The target, the N-6 adenine-specific DNA methylase YitW from Fructobacillus: MANQKEMQKKITTSLSRVIDPELKIDIVNLGLINQVTVQGNRAIVDLTLTTLGCPLTKILENDIRNQLLSLSEIQEVEVVLTWEPAWNRGRLSPYARIALGL

The starting binder, a nanobody: EVQLVESGGGLVQPGGSLRLSCAASGFDFFFSAMSWVRQAPGKGLEWVATIIAFNGGTDYVDSVKGRFTISRDNAKKSLYLQMNSLRAEDTAVYYCAKRESYDPEYFSRGQGTLVTVSS

This is the structural model for those sequences.
Amino acid sequence: MANQKEMQKKITTSLSRVIDPELKIDIVNLGLINQVTVQGNRAIVDLTLTTLGCPLTKILENDIRNQLLSLSEIQEVEVVLTWEPAWNRGRLSPYARIALGL
Amino acid sequence: EVQLVESGGGLVQPGGSLRLSCAASGFDFFFSAMSWVRQAPGKGLEWVATIIAFNGGTDYVDSVKGRFTISRDNAKKSLYLQMNSLRAEDTAVYYCAKRESYDPEYFSRGQGTLVTVSS
Repeated sequence: MANQKEMQKKITTSLSRVIDPELKIDIVNLGLINQVTVQGNRAIVDLTLTTLGCPLTKILENDIRNQLLSLSEIQEVEVVLTWEPAWNRGRLSPYARIALGL
Repeated sequence: EVQLVESGGGLVQPGGSLRLSCAASGFDFFFSAMSWVRQAPGKGLEWVATIIAFNGGTDYVDSVKGRFTISRDNAKKSLYLQMNSLRAEDTAVYYCAKRESYDPEYFSRGQGTLVTVSS
């Protein structure tokens, strides 16, 4: 990639458009994304698993793929599901804590 | 090539504080989750804390909650661990760790920095 900071901004913005349908807060602010790896035109997203189970996780995986594939720099997306450590409130951004009344 | 260099360890009395630092290079630090793990003498590795990419959310092993704070500076590509209210059981070599994206059970770590908590 020719501009690392531009790519960081594009990926962050795209992931911030993925909204948890129950909480109505984006997955970046909820702390559901552990990390991303970009290798050429392939993005690998490490998504933490929640107590809500497979149906919500699959919805979020699909939305992540769609958002990242909209970037011309990204042609392949893999979502890796991580079980440990489990998601907890410490992963919430300050914004998400306020939005959830915590 | 991933390089992680820990520093800031030393000898401290119980109840004291230390701040560990980790200089990172060879990968996109901004996108990476970063962790501290430790190894007490004669023991296996124990996960201590993680700070995720993007929003900087954190998670800690129960034994250090309220006493340790993990933080990162993406501009300096640096990871930190502020350790307060240190106890003898915190004595260990502390390692900065980066989880490998293809297999979350593999991680890179530095040489470690020794923290000794003793009277």

The site spanned the target's helices around Gln8 and Arg91, the strand from Asn34 to Gln39, and neighbouring strands and loops. All three binding loops of the nanobody, CDR1 to CDR3, reached it. Numbering is sequential along each chain and follows no antibody scheme. Every structure and outcome here was predicted by computer, and none was checked experimentally.

## Step 1: position 54

Changing phenylalanine 54 to tryptophan in CDR2 was predicted to loosen binding. Phenylalanine had nestled among the target's Thr12, Leu15, Ile33 and Val36. The variant could not be placed reliably, so crowding by the larger ring was only a possible explanation.

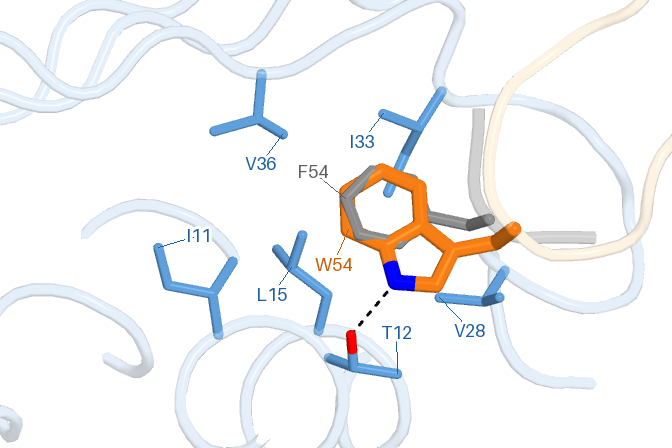
Phenylalanine 54 (old side chain, gray) to tryptophan (new, orange), with target residues including Thr12, Leu15, Ile33 and Val36 in blue. Only one of the repeated predictions is pictured each time, with dashes for its possible hydrogen bonds; the description keeps to bonds found in a majority of the models.

## Step 2: position 31

With leucine replacing phenylalanine 31 in CDR1, the target had a far tighter predicted partner, and the change was kept. Leucine retained packing against the target's Gln8 and Ile11 and the backbone hydrogen bond to Val36, but no longer packed against Val36 or Val38. The binder's Asp28 and Phe54 gained contacts, suggesting that the smaller side chain let both loops settle closer.

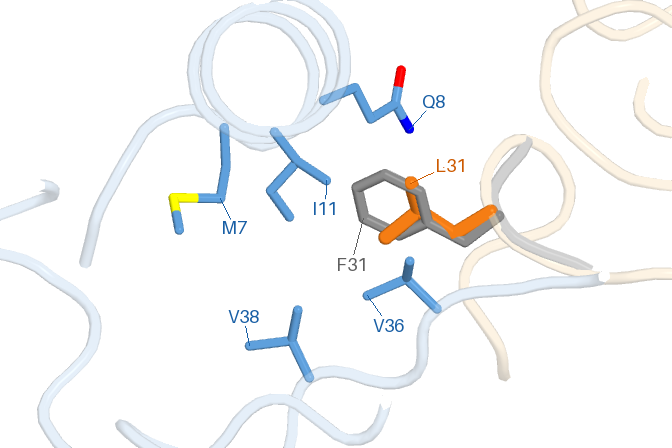
Phenylalanine 31 to leucine, near target Gln8, Ile11, Val36 and Val38.

## Step 3: position 57

All told, changing glycine 57 to glutamate in CDR2 made modelled binding far weaker. Glutamate reached the target's Arg91 and Leu92, but the binder's Asn55 and Thr58 each lost a hydrogen bond to target backbone. Accommodating a side chain apparently disturbed the loop.

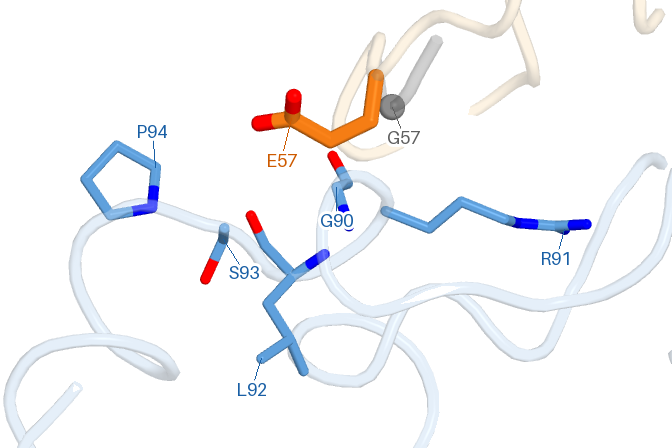
Glycine 57 to glutamate, near target Gly90, Arg91 and Leu92.

## Step 4: position 59

Changing aspartate 59 to leucine in CDR2 gave a better predicted binder, which became the best design so far. Leucine gave up a hydrogen bond to the target's Asn88, kept contact with Pro85 and added Arg91. Its hydrocarbon probably suited the proline ring and arginine's nonpolar stem.

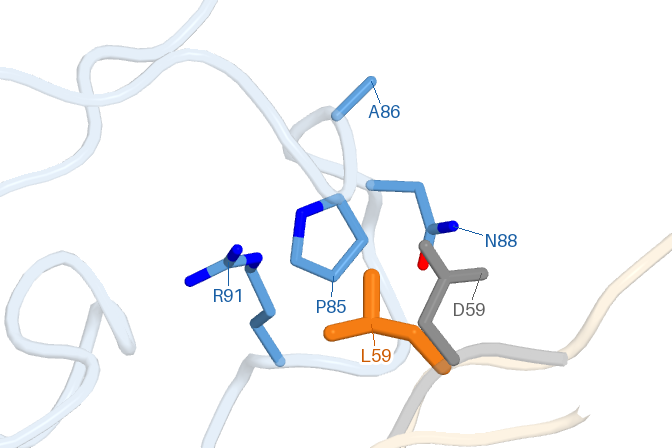
Aspartate 59 to leucine, near target Pro85, Asn88 and Arg91.

## Step 5: position 102

When tyrosine 102 in CDR3 became aspartate, predicted affinity roughly held, and tyrosine stayed. It had hydrogen-bonded to the target's Gln39 and Arg42 and rested against Arg42, Ile44 and Glu78. Aspartate merely grazed this patch, so those contacts apparently contributed little.

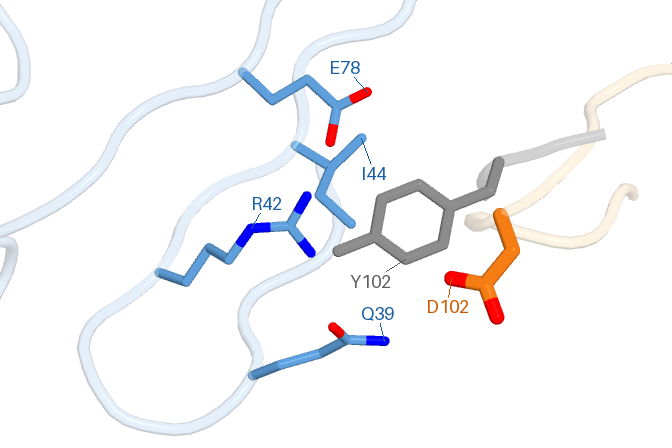
Tyrosine 102 to aspartate, near target Gln39, Arg42, Ile44 and Glu78.

## Step 6: position 101

With serine 101 changed to glycine, the binder was expected to bind less avidly than the best design so far. This CDR3 position lost its hydrogen bond to the target's Thr37 and its packing against Thr37 and Ile44. Glycine may also have made the loop floppier.

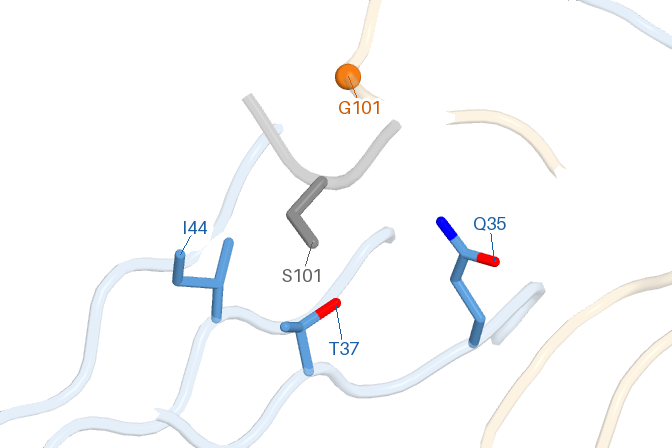
Serine 101 to glycine, near target Gln35, Thr37 and Ile44.

## Step 7: position 30

Changing phenylalanine 30 to aspartate in CDR1 left predicted binding far looser. The ring had lain against the target's Gln8, a surface that a short, charged side chain would probably cover poorly. No dependable arrangement of the complex emerged to confirm this.

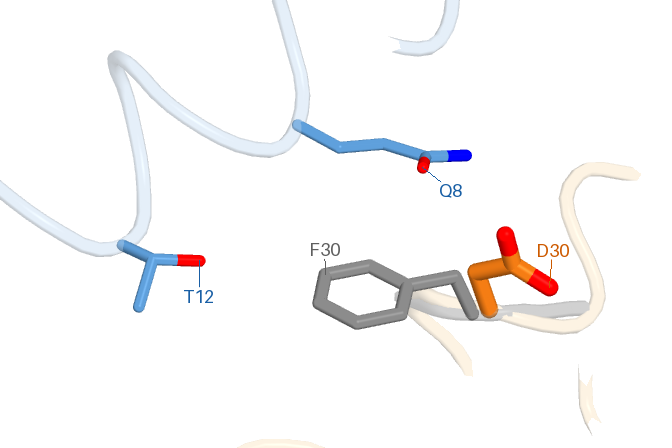
Phenylalanine 30 to aspartate, overlaid on the earlier design's pose, near target Gln8 and Thr12.

## Step 8: position 105

Changing glutamate 105 to lysine in CDR3 offered the target a tighter predicted partner, and lysine was carried forward. Neither residue touched the target consistently, although the binder's Asn55 gained contact with target Ser93. Longer-range charge effects were possible, but direct contacts did not explain the gain.

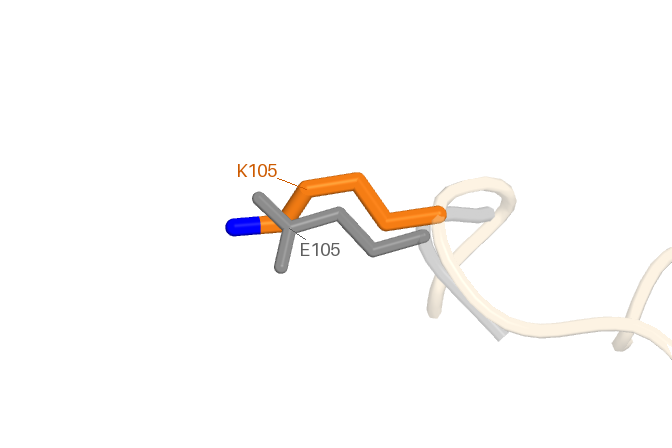
Glutamate 105 to lysine, with no target residue close enough to draw.

## Step 9: position 32

Overall, the serine 32 to leucine variant bound more weakly in the prediction. This CDR1 serine had only brushed the target's Asn34 and Gln35, whereas leucine pressed against Gln35. The binder's Ser101 and Tyr102 lost hydrogen bonds to target Thr37 and Arg42, as though the bulk had nudged CDR3 away.

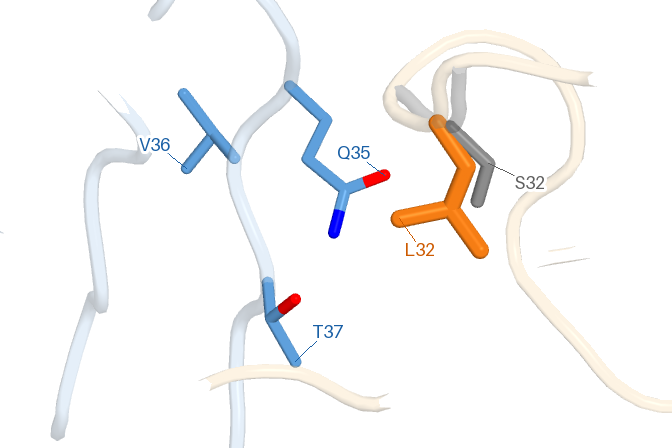
Serine 32 to leucine, near target Gln35, Val36 and Thr37.

## Step 10: position 102

The tyrosine 102 to asparagine variant looked about equal to the best design so far in predicted binding, and was not adopted. Asparagine only skimmed the target, giving up the hydrogen bond to its Arg42 and the packing around Ile44. Again, the ring seemed dispensable.

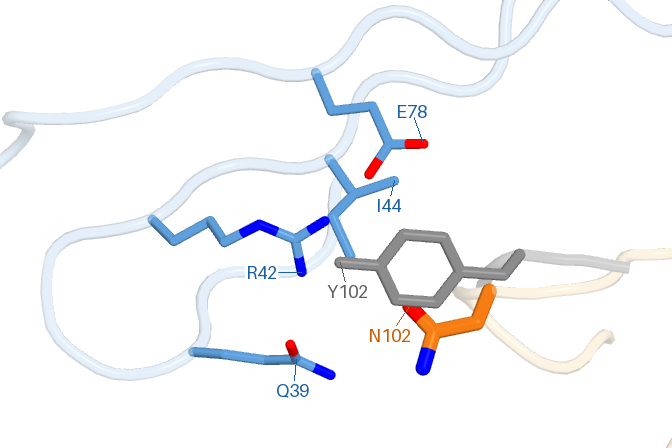
Tyrosine 102 to asparagine, near target Gln39, Arg42, Ile44 and Glu78.

## Step 11: position 30

When phenylalanine 30 to aspartate was tried in the binder now carrying Lys105, predicted affinity fell steeply. Aspartate still touched the target's Gln8, but the binder's Asp28 lost its hold on that residue, and Phe54 lost contact with target Leu15. The ring may have helped seat these neighbours along the helix.

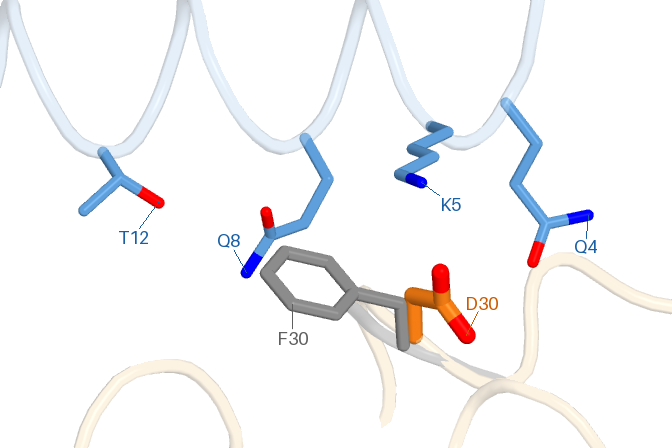
Phenylalanine 30 to aspartate, near target Gln4, Lys5, Gln8 and Thr12.

## Step 12: position 57

The glycine 57 to leucine variant was expected to bind far less avidly. The binder shifted, parting its Trp47 from target Pro85 and breaking the hydrogen bond from its Asn55 to the backbone of target Arg91. Since charged and nonpolar replacements both fared badly, lack of room was the likely cause.

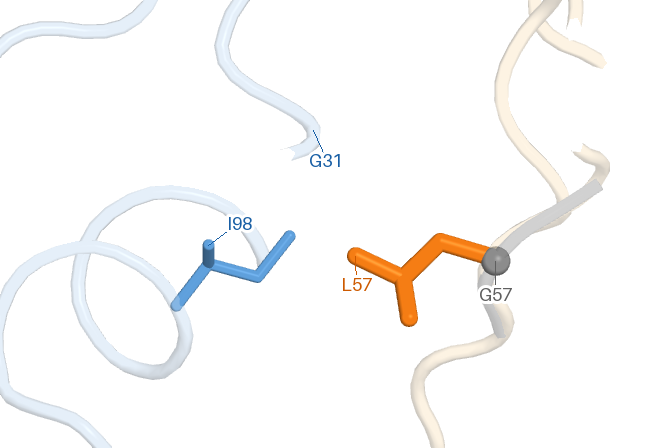
Glycine 57 to leucine, with the old binder overlaid on the new pose, near target Gly31 and Ile98.

## Step 13: position 53

Changing alanine 53 to isoleucine in CDR2 loosened computed binding. Isoleucine lay along the target from Ile33 to Val36, but the backbone hydrogen bond to Asn34 disappeared, and the binder's Phe54 lost target Ile11 and Val36. The branched side chain probably held the backbones apart.

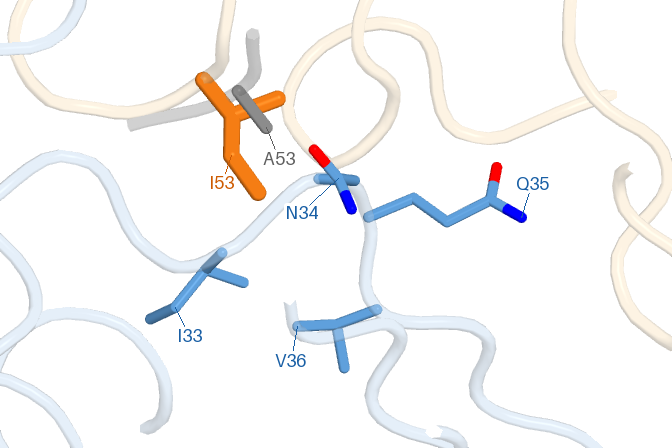
Alanine 53 to isoleucine, near target Ile33, Asn34, Gln35 and Val36.

## Step 14: position 59

With leucine 59 changed to glutamate, the target had a looser predicted partner. Glutamate kept contact with the target's Pro85 and Arg91 and even formed a salt bridge with the arginine. That pairing may not have repaid the cost of stripping water from a charge.

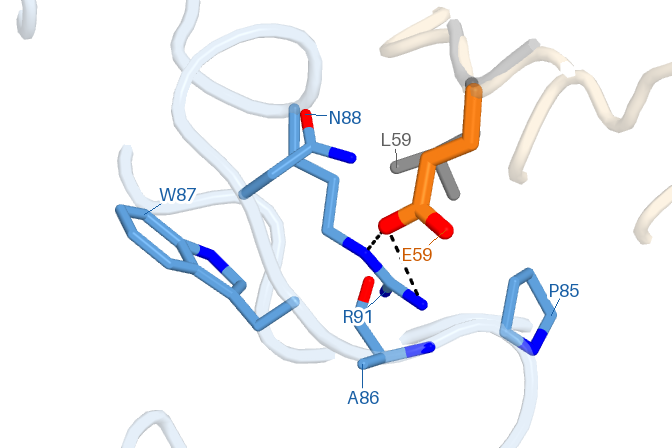
Leucine 59 to glutamate, near target Pro85, Asn88 and Arg91.

## Step 15: position 59

All told, the leucine 59 to tyrosine variant was modelled as binding far more weakly. Both residues met the target's Pro85 and Arg91, while the binder's Tyr102 lost target Glu78. The ring may have fitted poorly, but the contacts did not explain so large a drop.

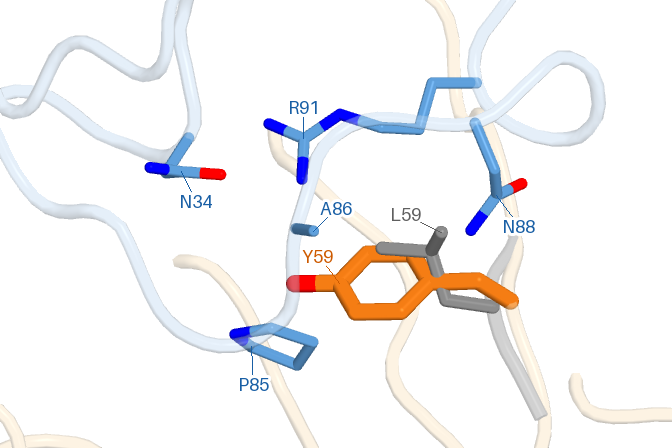
Leucine 59 to tyrosine, near target Asn34, Pro85, Asn88 and Arg91.

## Step 16: position 30

The phenylalanine 30 to histidine variant looked worse than the best design so far in predicted binding. Histidine touched the target's Lys5 and Gln8 and made a backbone hydrogen bond to Gln8, yet the binder's Asp28 and Phe54 lost the same contacts as with aspartate. A polar ring seemed only a partial substitute.

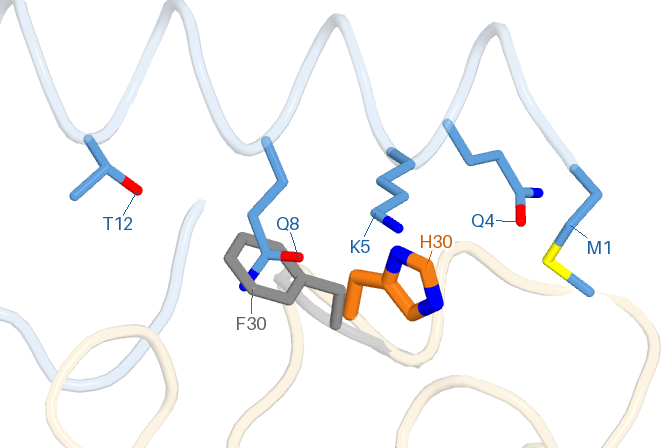
Phenylalanine 30 to histidine, near target Gln4, Lys5, Gln8 and Thr12.

## Step 17: position 59

When leucine 59 was changed back to aspartate, predicted affinity fell sharply. The hydrogen bond to target Asn88 returned, but packing against Arg91 went, as did hydrogen bonds from the binder's Arg99, Ser101 and Tyr102. This supported the idea that the patch preferred a medium-sized nonpolar side chain.

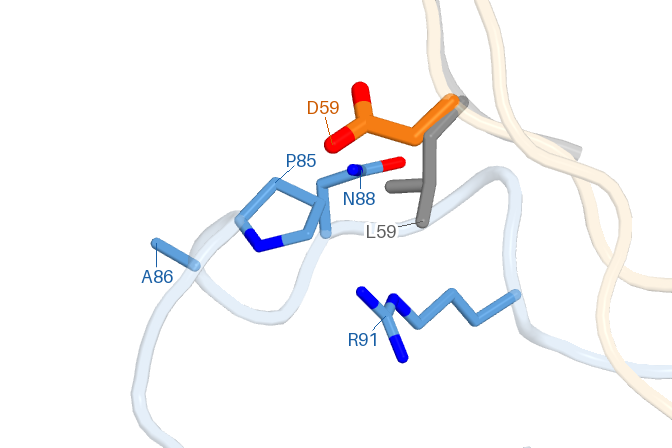
Leucine 59 to aspartate, near target Pro85, Asn88 and Arg91.

## What the predictions favored

The best design overall combined phenylalanine 31 to leucine, aspartate 59 to leucine and glutamate 105 to lysine, and was predicted to bind far better than the start.

Its sequence: EVQLVESGGGLVQPGGSLRLSCAASGFDFFLSAMSWVRQAPGKGLEWVATIIAFNGGTLYVDSVKGRFTISRDNAKKSLYLQMNSLRAEDTAVYYCAKRESYDPKYFSRGQGTLVTVSS

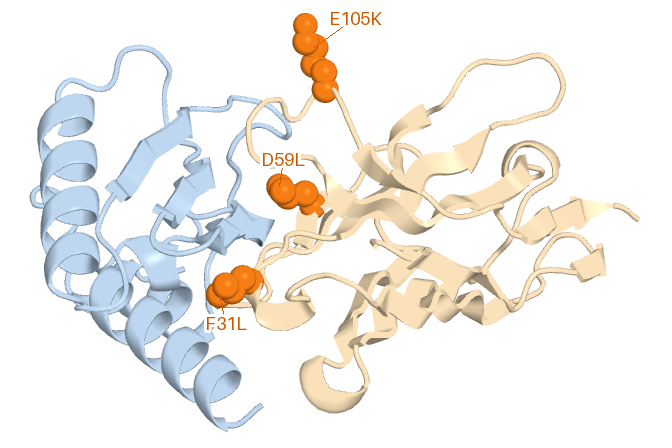
The final complex, with the target pale blue, the binder pale orange and the side chains that differ from the start as orange spheres.

The predictions favored nonpolar side chains of well-matched size in CDR1 and CDR2. The binder's Phe30 and Leu31 lay against the target helix bearing Gln8, Phe54 sat between that helix and target Ile33 and Val36, and Leu59 covered target Pro85 and Arg91. They also favored small binder residues at Ser32, Ala53 and Gly57, probably because these allowed close approach and preserved hydrogen bonds, including those to the backbone of target Asn34 and Gly90. In CDR3, they preferred serine at 101, bonded to target Thr37, and lysine over glutamate at 105, while 102 tolerated smaller polar residues.

By these predictions, the things to avoid in the binder were extra bulk at 32, 53, 54 and 57, phenylalanine at 31, polar replacements at 30, glycine at 101, and acids or tyrosine at 59, even where such residues made new contacts.